This site on bacterial peptide deformylase poses a mixed chemical problem: prolines and aliphatic side chains lie among arginines, aspartates and exposed backbone groups. A binder must cover the nonpolar patches while satisfying their polar neighbours.

Target: MPVRPILLLPNPLLRQTAPPADWAAPDTARVIQDLWDTLDSHVGVGLAAPQIGESLRAIVVDATRARRPAANHGRLALLNPRILLAEGRISFREGCLSVPDLVAHISRAERVAVAALAPDGSPLTIEAEGFEAVILQHEIDHLNGQLFIDRVRRARDLKPRSA

Starting binder, a 91-residue minibinder: KIEEAIRLFERLKREDRPSSEDILELVLLFIGPDGELDLSGLDDDIAHDFLLFFARVISRYPDDPELRALIMRMYRAFLKMIRRREERRRR

Co-folded model of the target and the binder:
């Protein structure tokens, strides 16, 4: 039902650290549903609660939209995600719904282990690789007030998005 | 003025949160006598550095809407200039 407006630069909420989510709170369930509704109405593979104006540690990730065949965990809704391990390096061309004018080649860990809660409060550990690992790192950055442009190593890797 | 702007910028880009006064000083170095921005003296590498810098800082001054508007103006100016240069190269 509620597709939420996606917050864009220069909204300062994008730079705030989100507090932990309470899986049992009714507002948390509503935010997760809003994240899915909003992501599904756009071309994208992930969304974090701060991007829809909600200051809590919740993300959704849908790696099934990957163009190359790869094992992944499908549609994930994660509360309080935390990277336990990060190994290797991989580069992808990243964009962000909150930074619509820019794209950049970003280097991230190739493999990650992420601890989180499912929406029902069940503990999870997700071991992800490749594109799914990149998505998870990107969305977790949002919870810490970090945007993909913060990880640009060389300014020339940052480009205006084509019209 | 371009050399002054580059020197100040090289210092500021190393800081997590440059002061409002330093950002204003940097912007004023690009403003000509008619009040218009003049970015034409910057090479492509420096221009990309400025775009990245302003994109990173634009939302880090929540209590200063006038500064944010000024930073947004700079961000848009660099974005537009870089787009135009890329379009010329494609032709």
């Amino acid at each position: 039902m509620p597709v939420r407006p996606i917050l864009l630069l220069p909204n300062p909420l994008l730079r705030q650290t989100a507090p932990p989510a309470d899986w049992a709170a009714p507002d948390t369930a509503r935010v997760i549903q809003d994240l899915w509704d909003t992501l599904d109405s756009h071309v994208g593979v992930g969304l974090a609660a701060p991007q829809i104006g909600e200051s809590l540690r919740a993300i959704v990730v849908d790696a099934t939209r990957a163009r190359r065949p790869a094992a992944n965990h499908g549609r994930l809704a994660l509360l309080n995600p935390r990277i336990l391990l990060a190994e290797g390096r991989i580069s992808f061309r990243e964009g962000c719904l909150s930074v619509p004018d820019l794209v950049a080649h970003i280097s991230r860990a190739e493999r990650v282990a992420v601890a989180a809660l499912a929406p029902d409060g069940s503990p999870l550990t997700i071991e992800a690789e490749g594109f799914e690992a990149v998505i998870l790192q990107h969305e977790i950055d949002h919870l810490n007030g970090q945007l993909f442009i913060d990880r640009v190593r060389r300014a020339r890797d940052l480009k205006p998005r084509s019209a | 003025k371009i050399e002054e702007a580059i020197r100040l910028f090289e210092r500021l880009k190393r800081e997590d949160r440059p002061s409002s006064e330093d950002i204003l000083e940097l912007v004023l170095l690009f403003i000509g006598p008619d009040g218009e921005l003049d970015l034409s003296g910057l090479d492509d590498d420096i221009a990309h550095d400025f775009l990245l810098f302003f994109a990173r800082v634009i939302s880090r001054y929540p209590d200063d809407p006038e500064l944010r508007a000024l930073i947004m103006r700079m961000y848009r100016a660099f974005l537009k200039m870089i787009r135009r240069r890329e379009e010329r190269r494609r032709r």

Every structure and binding outcome here is computed by a model, not measured. Each step mutates the incumbent, the best design so far, which initially meets the target through helices 3 and 4 and the loop between them.

## Step 1: R60A

Is it true that R60A would leave binding unaffected?

Result: Yes, predicted binding is essentially unaffected. The binder's loop residue Arg60 forms a salt bridge with target Asp150 but also lies against the positively charged Arg15. Alanine gives up both, so attraction and repulsion may roughly cancel. The incumbent stays.

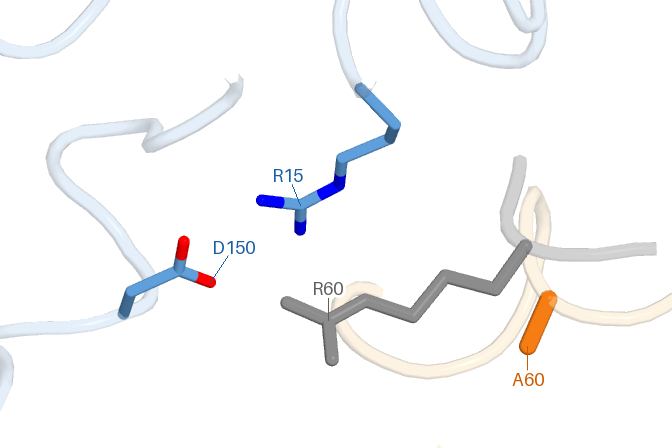
R60A beside target Arg15 and Asp150, with the old side chain gray, the new one orange and target residues blue. Each close-up shows one of several predicted models, with close polar atoms joined by dashes; the text follows the consensus of the predictions, so the two can differ.

## Step 2: M72W

What is your best estimate: does M72W strengthen, weaken or preserve binding?

Result: It preserves it, by this prediction. On helix 4, tryptophan rests against target Pro10 just as methionine does, so the larger ring seems tolerated without adding much. The binder keeps Met72.

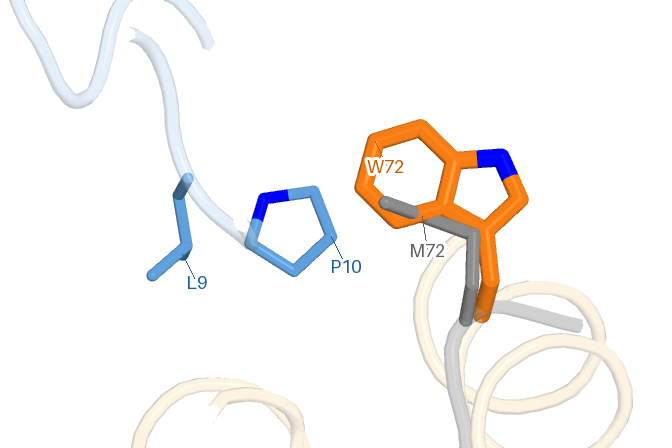
M72W with target Leu9 and Pro10.

## Step 3: L52S/L79K/R83Q

Does the L52S/L79K/R83Q variant show enhanced affinity over the incumbent?

Result: No, predicted affinity is greatly diminished, and the model cannot place the binder reliably. Binder Leu52, on helix 3, normally nestles among target Ile149, Val152, Ala155 and Leu158, while Leu79 and Arg83 touch target Pro160. Replacing both leucines with polar residues probably sacrifices nonpolar burial, though no mutation is isolated.

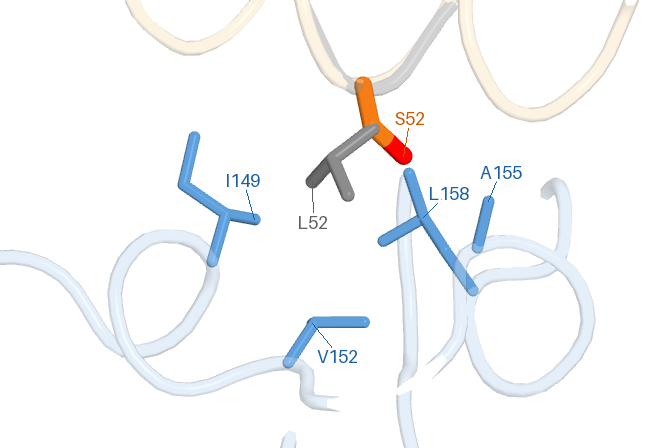
L52S, laid onto the earlier pose, with target Ile149, Val152, Ala155 and Leu158.

## Step 4: L52R/S59A/R83N

Would L52R/S59A/R83N leave binding unaffected?

Result: No, predicted binding drops sharply, with no dependable docking. Arginine would bring a charge into the nonpolar pocket around binder Leu52. Alanine also cannot make Ser59's hydrogen bond to target Arg15, and asparagine may not reach the target Arg161 backbone as Arg83 does.

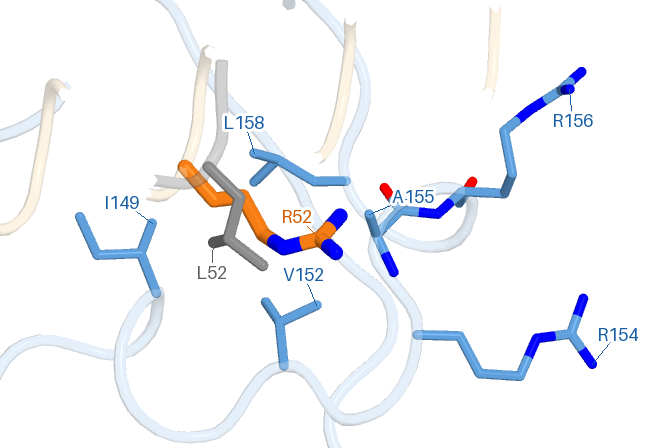
L52R, laid onto the earlier pose, with target Ile149, Val152, Arg154, Ala155, Arg156 and Leu158.

## Step 5: D45N/A55Q/R56K

Would you expect D45N/A55Q/R56K to strengthen, weaken or preserve binding?

Result: It weakens it greatly, by this prediction, leaving the placement uncertain. Binder Arg56 hydrogen-bonds to the backbone of target Ile149, Asp150 and Val152, a network that lysine's single amino group is unlikely to reproduce. Asn45 also forfeits the salt bridge to target Arg156, and Gln55 may crowd the interface.

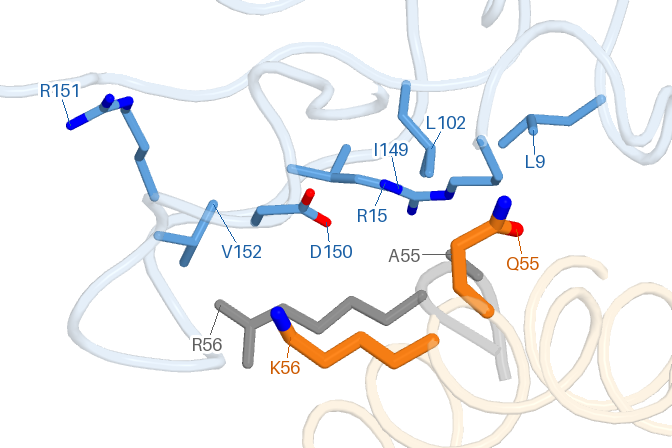
R56K and A55Q with target Leu9, Arg15, Leu102 and Ile149 through Val152.

## Step 6: H48F/R56F/E86Y

Does H48F/R56F/E86Y enhance affinity?

Result: No, computed affinity is much diminished, and no convincing complex emerges. A phenylalanine ring cannot donate Arg56's hydrogen bonds, which is a plausible cause. However, binder His48, against target Ala155 and Arg156, and the peripheral Glu86 change too.

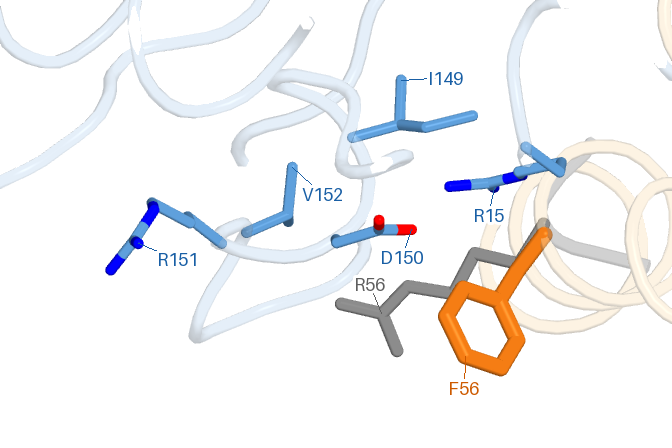
R56F, laid onto the earlier pose, with target Arg15 and Ile149 through Val152.

## Step 7: D44Q

Is it true that D44Q would leave binding unaffected?

Result: Yes, in the model it is essentially unaffected. Binder Asp44 only grazes target Arg156, and glutamine makes no lasting contact. Neighbouring Asp45 loses its salt bridge to Arg156, suggesting that this pair is dispensable. The incumbent stays.

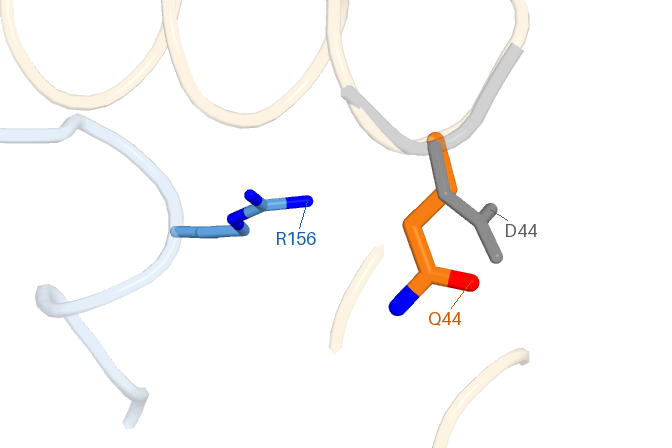
D44Q with target Arg156.

## Step 8: D44S/L51Y/I82R

Does D44S/L51Y/I82R strengthen, weaken or preserve binding?

Result: It weakens it severely, by this prediction, and the binder finds no settled position. Binder Leu51 lies against target Leu102 and Leu158, and Ile82 against Pro160. A bulky ring and a charge may suit these nonpolar contacts poorly.

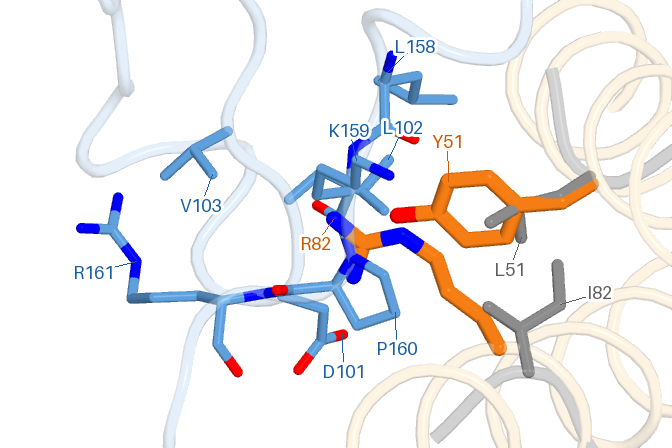
L51Y and I82R, laid onto the earlier pose, with target Asp101 through Val103 and Leu158 through Arg161.

## Step 9: L79H

Does the L79H variant show enhanced affinity?

Result: No, predicted affinity is diminished. Histidine keeps the leucine's contacts with target Asp101 and Pro160 and adds a hydrogen bond to the Asp101 backbone. Yet binder Leu51 parts from target Leu102, and binder Arg83 loses its bond to Arg161. The polar ring apparently disturbs more than it contributes.

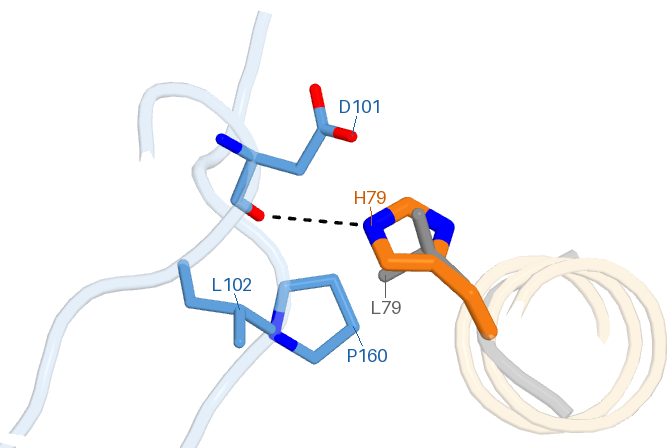
L79H with target Asp101, Leu102 and Pro160.

## Step 10: I82Y/R83Q/E86R

Would I82Y/R83Q/E86R leave binding unaffected?

Result: No, modelled binding falls steeply. Binder Tyr82 and Gln83 still touch target Pro160, and Arg86 bonds to its backbone, but the bond to target Arg161 disappears. Helix 3 also loses contacts with target Ala155 and Arg156. These changes do not clearly explain so large a drop.

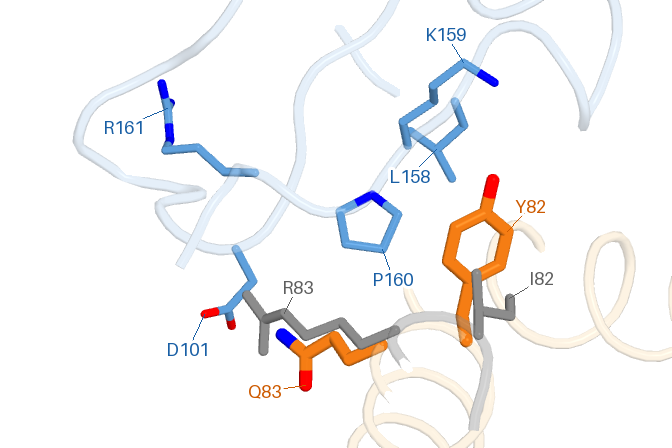
R83Q and I82Y with target Asp101 and Leu158 through Arg161.

## Step 11: L52Y

By your best estimate, does L52Y strengthen, weaken or preserve binding?

Result: It weakens it greatly, by this prediction. This mutation alone leaves the model without a reliable complex. The target pocket of Ile149, Val152, Ala155 and Leu158 appears to need a leucine's size and nonpolar character, consistent with the serine and arginine variants.

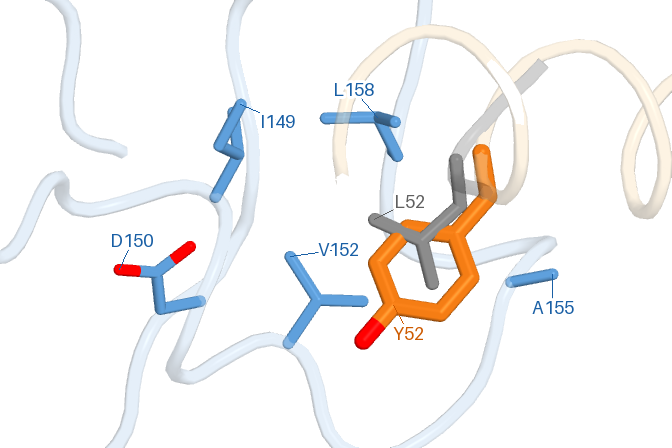
L52Y with target Ile149, Asp150, Val152, Ala155 and Leu158.

## Step 12: D44E

Does D44E enhance affinity over the incumbent?

Result: No, predicted affinity is comparable. Glutamate keeps the charge and extends the reach, yet forms no stable contact with target Arg156. This binder position seems too peripheral to matter much, and Asp44 stays.

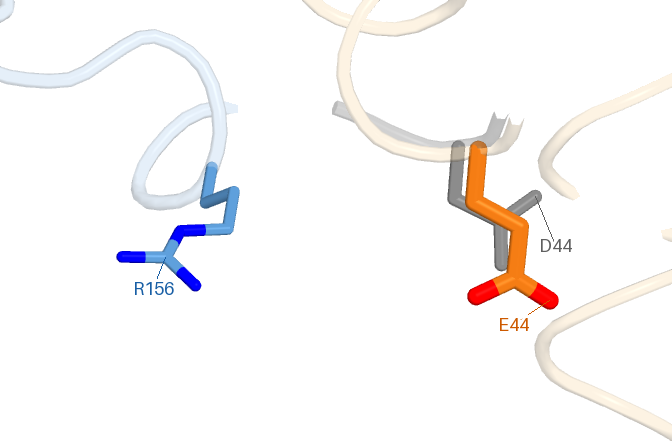
D44E with target Arg156.

## Step 13: L79V

Is it true that L79V would leave binding unaffected?

Result: No, predicted binding rises. Valine retains the contacts with target Asp101 and Pro160, and binder Tyr75 now reaches Asp101, although helix 3 sheds some contacts. A nonpolar side chain branched close to the backbone may seat helix 4 better. This variant becomes the incumbent.

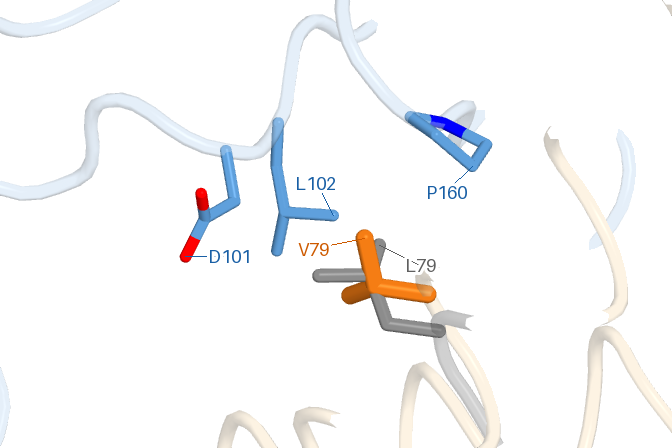
L79V with target Asp101, Leu102 and Pro160.

## Step 14: I46M/I58V/V79I

Would you expect I46M/I58V/V79I to strengthen, weaken or preserve binding?

Result: It strengthens it greatly, by this prediction. Binder Ile79 keeps valine's branching and additionally reaches target Leu102. Val58 still touches target Leu9 and Pro10, while position 46 stays off the interface. Binder Ser59 gains a hydrogen bond to the target Asn11 backbone, and Arg56 recovers a backbone bond to target Arg15. The credit cannot be divided, and all three mutations carry forward.

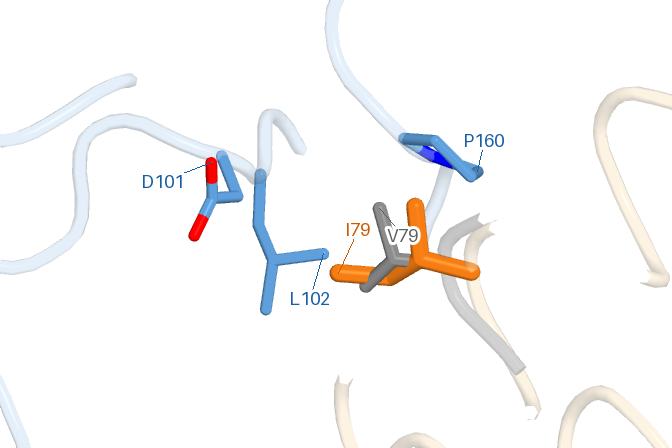
V79I with target Asp101, Leu102 and Pro160.

## Step 15: D49L/S59F/R83I

Does the D49L/S59F/R83I variant show enhanced affinity?

Result: No, computed affinity is diminished. Binder Leu49 meets target Ala155, and Phe59 spreads across target Leu9, Pro10, Asn11, Arg15 and Leu147. However, Ser59's hydrogen bonds to the Pro10 and Asn11 backbone vanish, as does Arg83's to Arg161. The added nonpolar contact apparently fails to repay them.

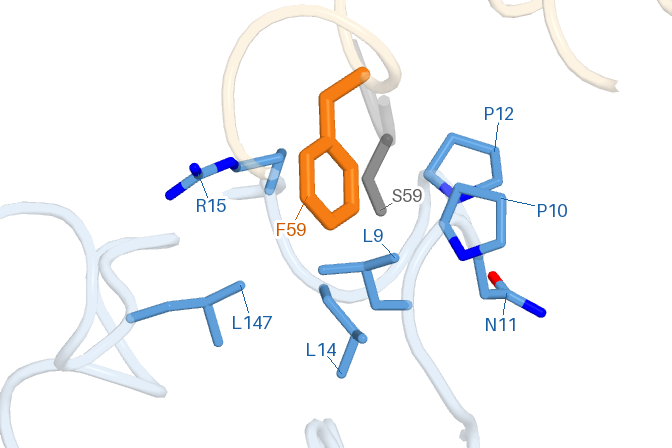
S59F with target Leu9 through Pro12, Leu14, Arg15 and Leu147.

## Step 16: L51I/R60K/P62V

Would L51I/R60K/P62V leave binding unaffected?

Result: No, predicted binding drops sharply. Binder Ile51 keeps target Leu102 and Leu158 but misses Pro160, Lys60 hardly reaches target Arg15, and Val62 still meets target Pro12. Helix 3 also loses contacts with target Ala155 and Arg156. Altered branching or the loss of proline's loop rigidity could be responsible.

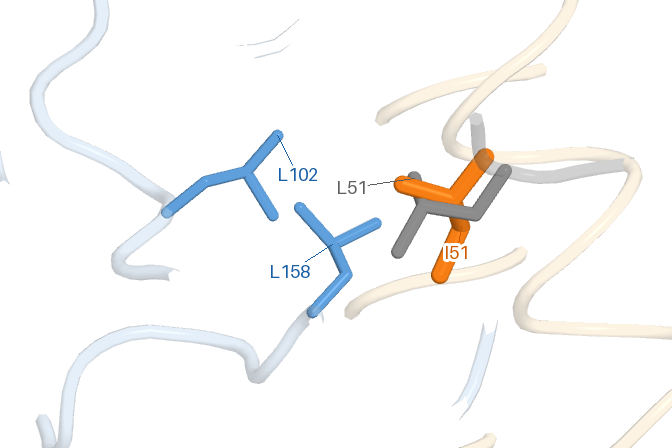
L51I with target Leu102 and Leu158.

## What this target wants

The best design comes from step 14. It carries I46M/I58V/L79I relative to the start and is predicted to bind far better.

Final binder: KIEEAIRLFERLKREDRPSSEDILELVLLFIGPDGELDLSGLDDDMAHDFLLFFARVVSRYPDDPELRALIMRMYRAFIKMIRRREERRRR

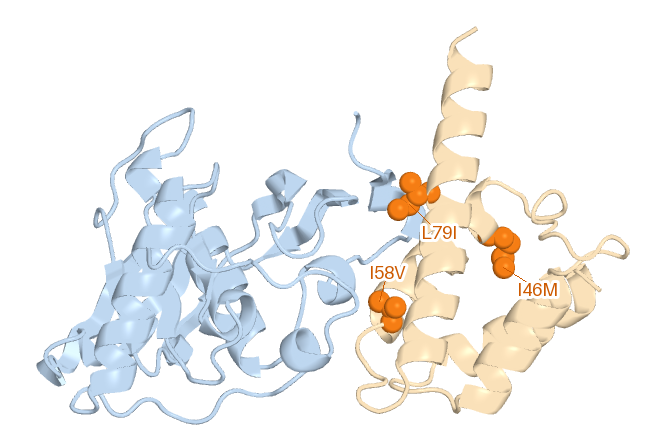
The final complex, with the target pale blue, the binder pale orange and side chains that differ from the start as orange spheres.

The predictions favor an aliphatic core: binder Leu52 in the target's Ile149/Val152/Ala155/Leu158 pocket, and isoleucine or valine at position 79, facing target Asp101 and Pro160. Binder Leu51 and Ile82 extend that core, while Val58, Pro62 and Met72 cover the target's Leu9 to Pro12 stretch.

They also favor hydrogen bonds to the target backbone from binder Arg56, Ser59 and Arg83, although these residues were only changed alongside others. Positions 44, 60 and 72 tolerate the single substitutions tried. By these predictions, avoid tyrosine at 52 and histidine at 79, and be wary of placing charges in the core or trading backbone hydrogen bonds for bulk.